A site that mixes exposed nonpolar side chains with charges and open stretches of backbone poses a double problem: a binder must cover the greasy parts while giving the polar groups partners to replace the water they lose. The target here is a DUF1491 domain-containing protein from Alphaproteobacteria, and the binder is a nanobody. All structures and binding effects below are computed, not measured.

Target sequence: MGLVRLKSELRVQAWLRRANGLGLMTAVVRKGEAESGTVILKINRHGAGCEVFSPVADPNGASVWMSAFPNGAVKEPEADAYLQRQAKYDPDLWVLEIEDPKGLFALEEPILKG

Starting nanobody: QVQLVETGGGLVQAGGSLRLSCAASGNISSIRVMGWFRQAPGKQRELVAAINDEGAANYADSVKGRFTISRDNTKGSVYLQMNSLKPEDTAVYYCAASKPPNFPWAFHYWGRGTQVTVSS

Folding the sequences together gives this model.
Amino acid sequence: MGLVRLKSELRVQAWLRRANGLGLMTAVVRKGEAESGTVILKINRHGAGCEVFSPVADPNGASVWMSAFPNGAVKEPEADAYLQRQAKYDPDLWVLEIEDPKGLFALEEPILKG
Amino acid sequence: QVQLVETGGGLVQAGGSLRLSCAASGNISSIRVMGWFRQAPGKQRELVAAINDEGAANYADSVKGRFTISRDNTKGSVYLQMNSLKPEDTAVYYCAASKPPNFPWAFHYWGRGTQVTVSS
């Protein structure tokens, strides 16, 4: 993905469309900077807790996802507290929530393994 | 403002182990993610492992199960334990750190690198 990447707003729109196409409820919990704001994904598994994925990029702009928590899913209040801290450090941050209790939504970019 | 210094590189035979250390100094309280990259001659720099301030460690597929990243947030140090080393792990290894606003997107700070050479 060398020199060109999609605007953050377009990436968010694409993820929302795909998740909605699977019948999943979604929310833009926090609207961020449209061109290059970082997007963090909250995947709400309901009773199984919430996974939070943040992007990690190399200098060439390629991105992969990393889980924010050592054991993956955490209870929703803990996930929300983490997201609030990240928003405090990064005012351009987007937070997108996808409710996916059955695990139907796949991240298309690679995920670094825990 | 943040300086990163790697140590622990060297020459090792295949199957061996090395432990890399990275010391951060300066305004380290804002660092959210630290990681290790490597670059072999003629290749692009690649991400090896990253760890956030919650202690979540993540690895490239090529090193998972063999390498372990760990972090001491109070010292601003990050470590890479490399086991079962292979000749293809030969590279300069760079410590990197990211802080907001570009926190997860790009690493802002880089060490000078430490050479790891794995002989067959």

Numbering is sequential along each chain and follows no antibody scheme. Swaps are always in the binder, and each round is built on and compared with the running best.

Round 1 makes Pro100Gly in CDR3, where the proline rests against target Tyr89 and Asp90. There is reason to expect that this makes binding weaker, so the starting design stays. The variant has no reliable pose. Glycine removes the ring and frees the backbone, and either change could be costly.

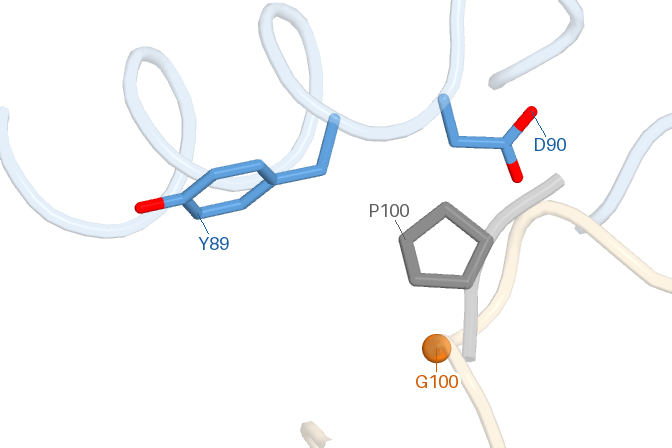
Pro100Gly laid onto the earlier pose, with the old side chain in gray, the new residue in orange and target Tyr89 and Asp90 in blue. Only one of the repeated predictions is pictured each time, with dashes for its possible hydrogen bonds; a bond that most other predictions lack is treated as absent in the text.

Round 2 makes Tyr59Arg/Pro100Lys. The CDR2 tyrosine pairs backbone to backbone with target Lys113, and the proline meets target Tyr89 and Asp90. With both swaps in place, the target is predicted to be engaged worse than by the running best. No pose is dependable, so contacts cannot say which new positive charge, or which lost ring, matters.

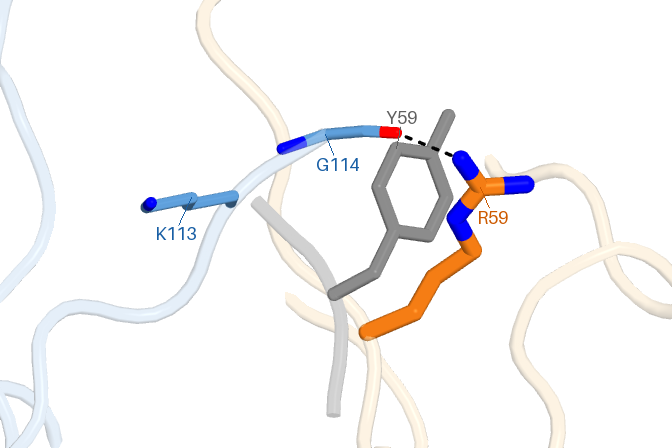
Tyr59Arg beside target Lys113 and Gly114.

Round 3 makes Ala56Gly/Phe107Pro. The CDR2 alanine sits against target Ala68, Phe69 and Pro70, and the CDR3 phenylalanine covers target Val56. The computed call on binding is unfavorable, and the binder's placement is uncertain. Both swaps remove nonpolar surface and alter backbone freedom, so either may be responsible.

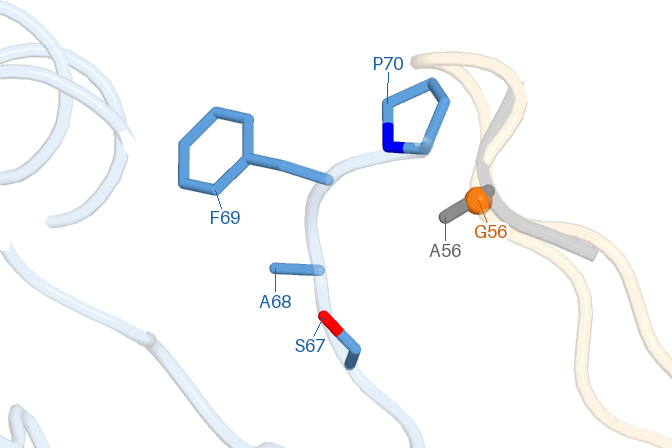
Ala56Gly laid onto the earlier pose, near target Ser67, Ala68, Phe69 and Pro70.

Round 4 makes Asn52Glu in CDR2. The asparagine lies on target Met66 and hydrogen-bonds to the backbone of target Ala68. The swap leaves the predicted hold looser, with no settled pose. Glutamate is longer, charged and unable to donate a side-chain hydrogen bond, which probably suits this spot less well than a neutral amide.

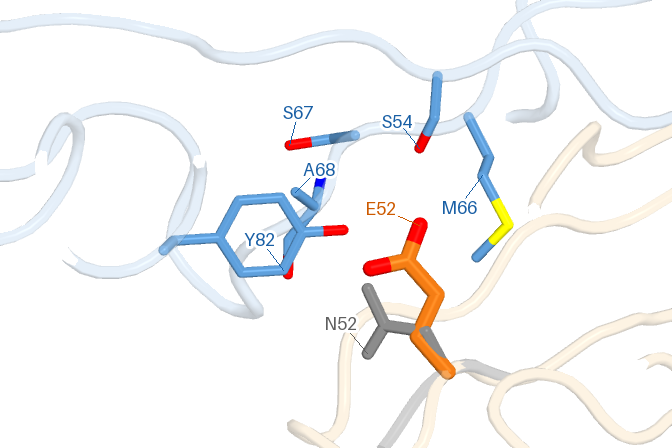
Asn52Glu laid onto the earlier pose, near target Met66, Ala68 and Tyr82.

Round 5 makes Ala50Val/Trp105Tyr. The CDR2 alanine touches target Met66, and the CDR3 tryptophan leans on target Arg5 and Pro55. The variant's modelled grip is tighter than before, and it becomes the running best. Binder Val50 keeps the methionine contact, while Tyr105 only grazes target Thr38, Pro55 and Ala57. The framework gains contacts with target Asn60 and Lys113 and loses others with Asp58 and Pro59. Valine may cover the methionine more fully, or the smaller ring may fit more easily, but the two effects are not separated.

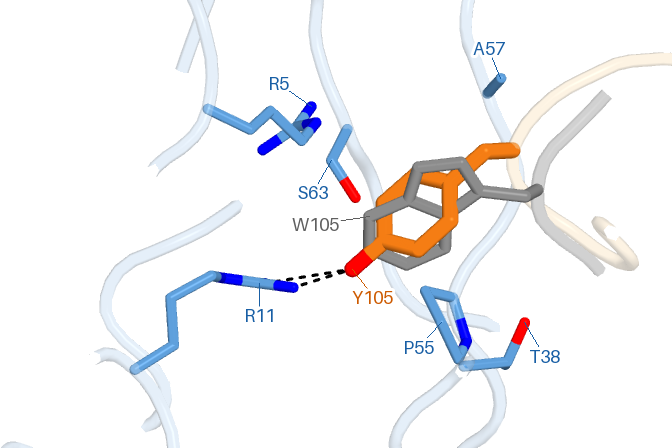
Trp105Tyr among target Arg5, Thr38, Pro55 and Ala57.

Round 6 makes Gly55Glu, at a CDR2 position that just brushes target Pro70. There is reason to expect binding that is neither stronger nor weaker, and the swap is not kept. The glutamate is equally marginal to the interface and probably faces solvent. Elsewhere, binder Phe103 picks up a contact with target Thr38.

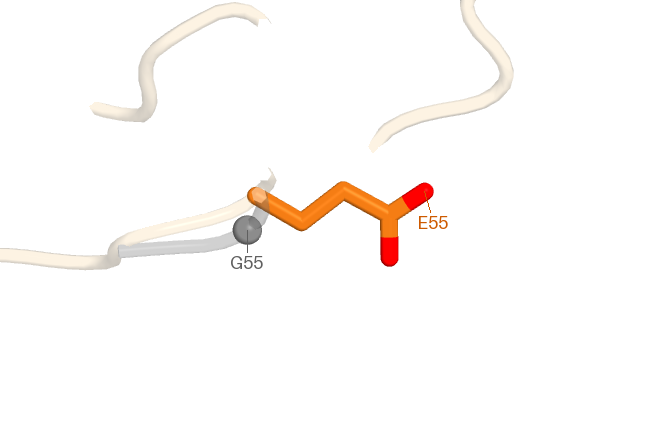
Gly55Glu, with no target residue close enough to be drawn.

Round 7 makes Pro100Phe, replacing the ring that lies against target Tyr89 and Asp90. With it in place, the target is predicted to be engaged far worse, and no credible pose emerges. Since both glycine and a large hydrophobe fall short here, the position likely depends on proline's compact shape or its restraint of the backbone.

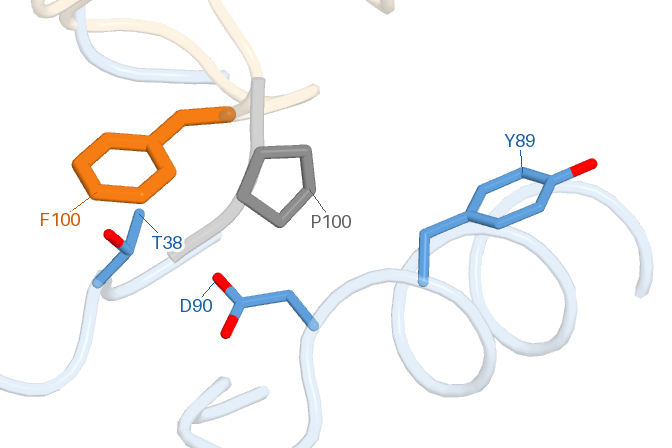
Pro100Phe laid onto the earlier pose, near target Thr38, Tyr89 and Asp90.

Round 8 makes Val50Thr/Tyr105Asp. The valine covers target Met66, and the tyrosine lightly touches target Thr38, Pro55 and Ala57. The computed call is strongly unfavorable, and there is no trustworthy pose to inspect. A hydroxyl facing methionine and a carboxylate replacing an aromatic ring could each make burial more expensive.

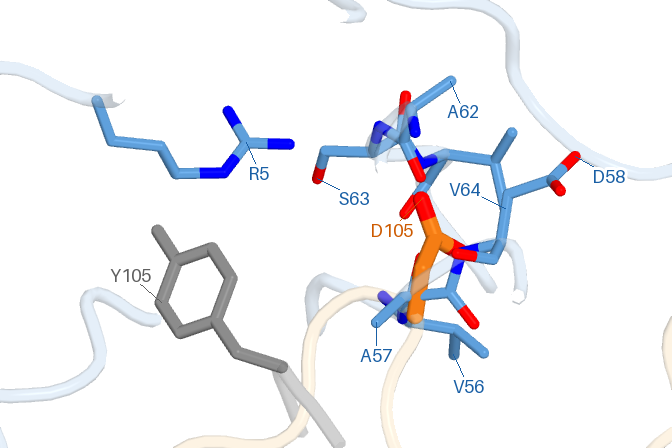
Tyr105Asp laid onto the earlier pose, near target Arg5, Val56, Ala57 and Asp58.

Round 9 makes Pro100Ile/Tyr105Trp. The proline contacts target Tyr89 and Asp90, and the tyrosine skims target Thr38, Pro55 and Ala57. The pair leaves the predicted hold much looser and the pose unresolved. This agrees with the other losses of Pro100, although the return to tryptophan may contribute.

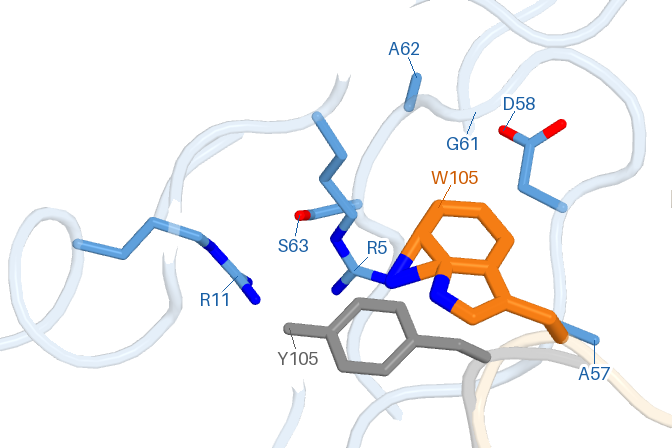
Tyr105Trp near target Arg5, Arg11, Ala57 and Ser63.

Round 10 makes Pro104Phe in CDR3, where the proline now rests on target Thr38. The variant's modelled grip is tighter than before, and the swap joins the running best. The phenylalanine keeps that contact and also reaches target Ile40, Ser54, Pro55 and Gln86, while binder Asn102 gains hydrogen bonds to target Thr38 and Asp90. The larger ring seems to cover surface that proline cannot reach.

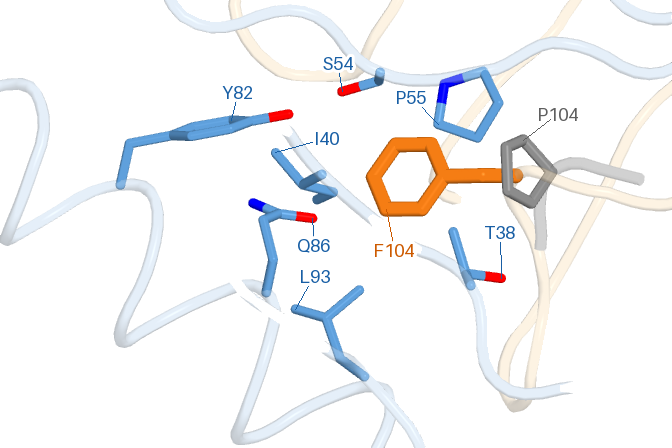
Pro104Phe among target Thr38, Ile40, Ser54, Pro55 and Gln86.

Round 11 makes Pro101Gly, at a CDR3 proline in glancing contact with target Asp90. There is reason to expect much stronger binding, and the swap is carried forward. The pose shifts, and the glycine backbone hydrogen-bonds to target Thr38. Binder Asn52 leaves target Met66 and Ala68 for a hydrogen bond with target Tyr82. Binder Val33 and Lys64 gain packing against target Met66 and Gly114 respectively, while binder Gln44 loses a hydrogen bond to target Asn60. Glycine offers a backbone NH and angles that proline cannot, which plausibly lets the loop reseat itself.

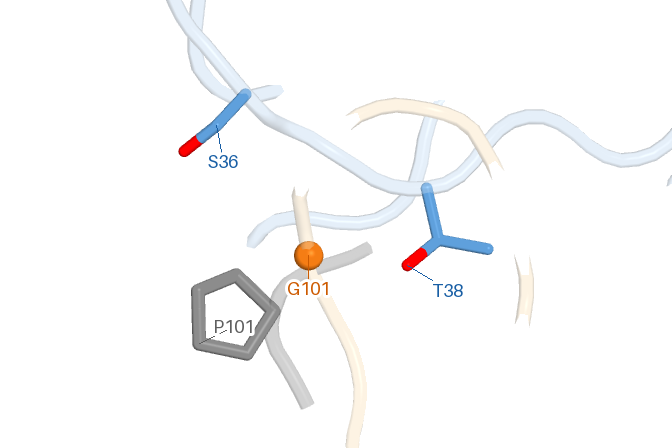
Pro101Gly near target Ser36 and Thr38, with the old binder laid onto the new pose.

Round 12 makes Tyr105Arg. In the shifted pose, the tyrosine lies against target Thr38 and Ser54 and pairs its backbone with those of target Pro55 and Ala57. With arginine in place, the target is predicted to be engaged far worse, and no pose is well defined. A flexible cation is probably a poor substitute for a flat ring among these uncharged residues.

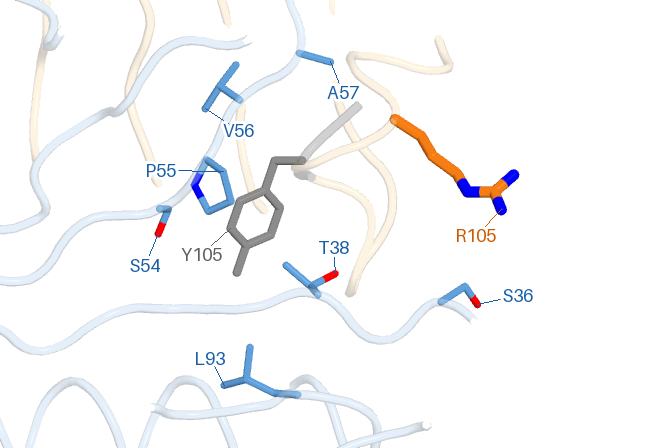
Tyr105Arg laid onto the earlier pose, near target Thr38, Ser54, Pro55 and Ala57.

Round 13 makes Asn58Ile/Phe103Lys. The CDR2 asparagine touches target Met66 and Leu112 and hydrogen-bonds to the backbone of target Ser67. The CDR3 phenylalanine nestles among target Ser8, Arg11, Trp15, Val39 and Pro55, with backbone hydrogen bonds to target Ser36 and Val39. The computed call is strongly unfavorable. Isoleucine meets target Met66, Leu112 and Lys113 without the hydrogen bond, and lysine packs only against target Ser36. Binder Tyr59 also loses its backbone bond to target Lys113. Vacating the phenylalanine's pocket is a likely cost, though neither swap is tested alone.

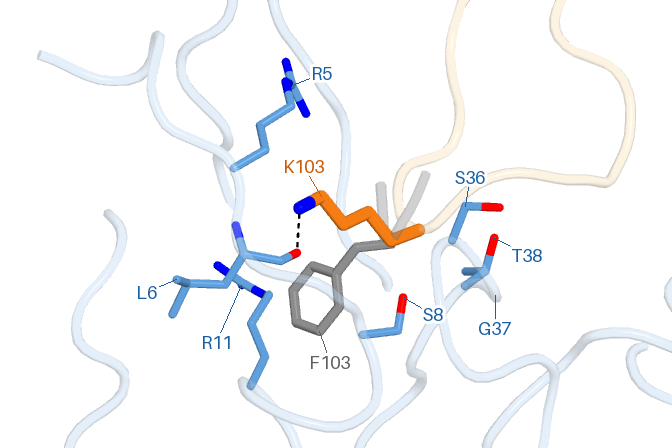
Phe103Lys near target Ser8, Arg11, Ser36 and Thr38.

Round 14 makes Tyr105Phe/Ala106Gly in CDR3. The tyrosine contacts target Thr38 and Ser54 and the backbone of target Pro55 and Ala57, while the alanine only skirts that same Ala57. The pair leaves the predicted hold much looser. Phenylalanine scarcely reaches target Thr38 and the backbone pairing is gone, while glycine stays marginal. The missing hydroxyl or the added flexibility could have unseated the loop.

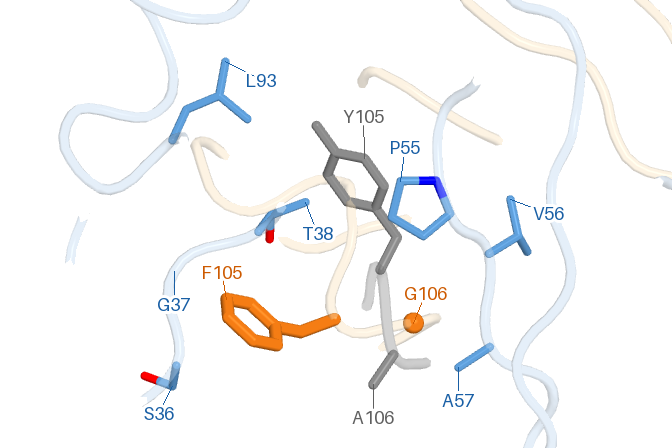
Tyr105Phe/Ala106Gly near target Thr38, Pro55 and Ala57.

Round 15 makes Arg32Ala/Phe104Glu. The CDR1 arginine lies on target Tyr89, and the phenylalanine now sits against target Arg11, Pro55, Ala57 and Ser63. The variant's modelled grip is far looser than before. The pose moves, alanine finds no steady partner, and glutamate forms a salt bridge with target Arg5. That charge pair apparently cannot repay the packing lost across the two positions.

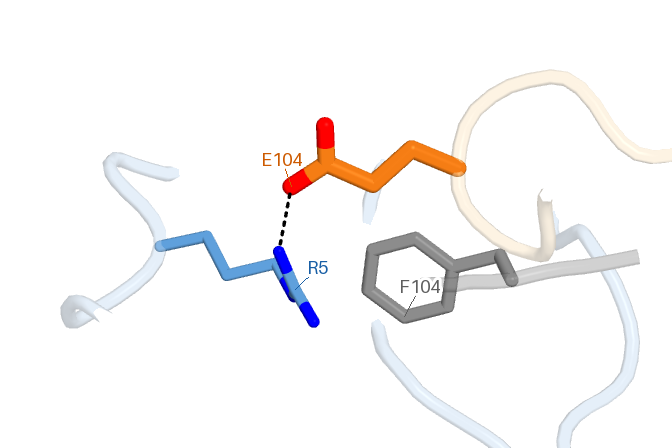
Phe104Glu beside target Arg5, with the old binder laid onto the new pose.

Round 16 makes Tyr59Leu. The tyrosine shares a backbone hydrogen bond with target Lys113 and rests on target Gly114. There is reason to expect much weaker binding, so the running best stands. Leucine hardly meets target Lys113, and binder Asp61 and Lys64 lose their contacts with that lysine, including the Asp61 salt bridge. The aromatic ring may organize this patch around the target's tail, which would also fit the earlier result with arginine.

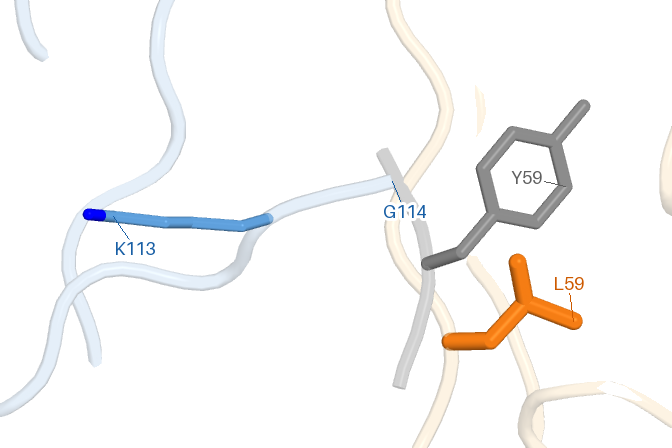
Tyr59Leu beside target Lys113 and Gly114.

The best design overall comes from round 11 and carries Ala50Val/Pro101Gly/Pro104Phe/Trp105Tyr. It is predicted to bind far better than the start, and its interface is modelled with confidence.

Final nanobody: QVQLVETGGGLVQAGGSLRLSCAASGNISSIRVMGWFRQAPGKQRELVAVINDEGAANYADSVKGRFTISRDNTKGSVYLQMNSLKPEDTAVYYCAASKPGNFFYAFHYWGRGTQVTVSS

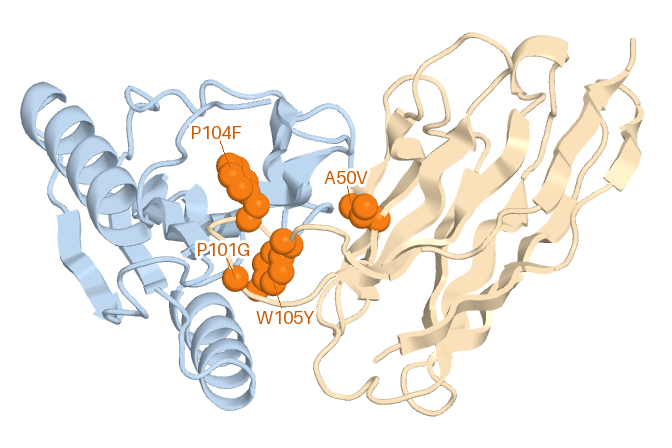
The whole final complex, with the target in pale blue, the binder in pale orange and the side chains that differ from the start as orange spheres.

The predictions favor a CDR3 that keeps proline at 100, has glycine at 101 and then presents a run of aromatic rings. Binder Phe103 fills the pocket by target Trp15 and Val39, Phe104 covers target Arg11 and Pro55, and Tyr105 lies on target Thr38 and Ser54 while its backbone pairs with the target's. Each proline needs its own judgment, since those at 101 and 104 are better replaced and the one at 100 is better kept.

Outside that loop, the favored design has a small hydrophobe at 50 against target Met66, neutral hydrogen-bonding amides at 52 and 58, and tyrosine at 59 beside target Lys113 and Gly114. Position 55 accepts glutamate without benefit. The predictions argue against glutamate at 52, leucine at 59, and charged side chains in place of the CDR3 rings, even when a salt bridge results. The evidence for positions 50, 58 and 103, and against charge at 104, comes from paired swaps and is less certain.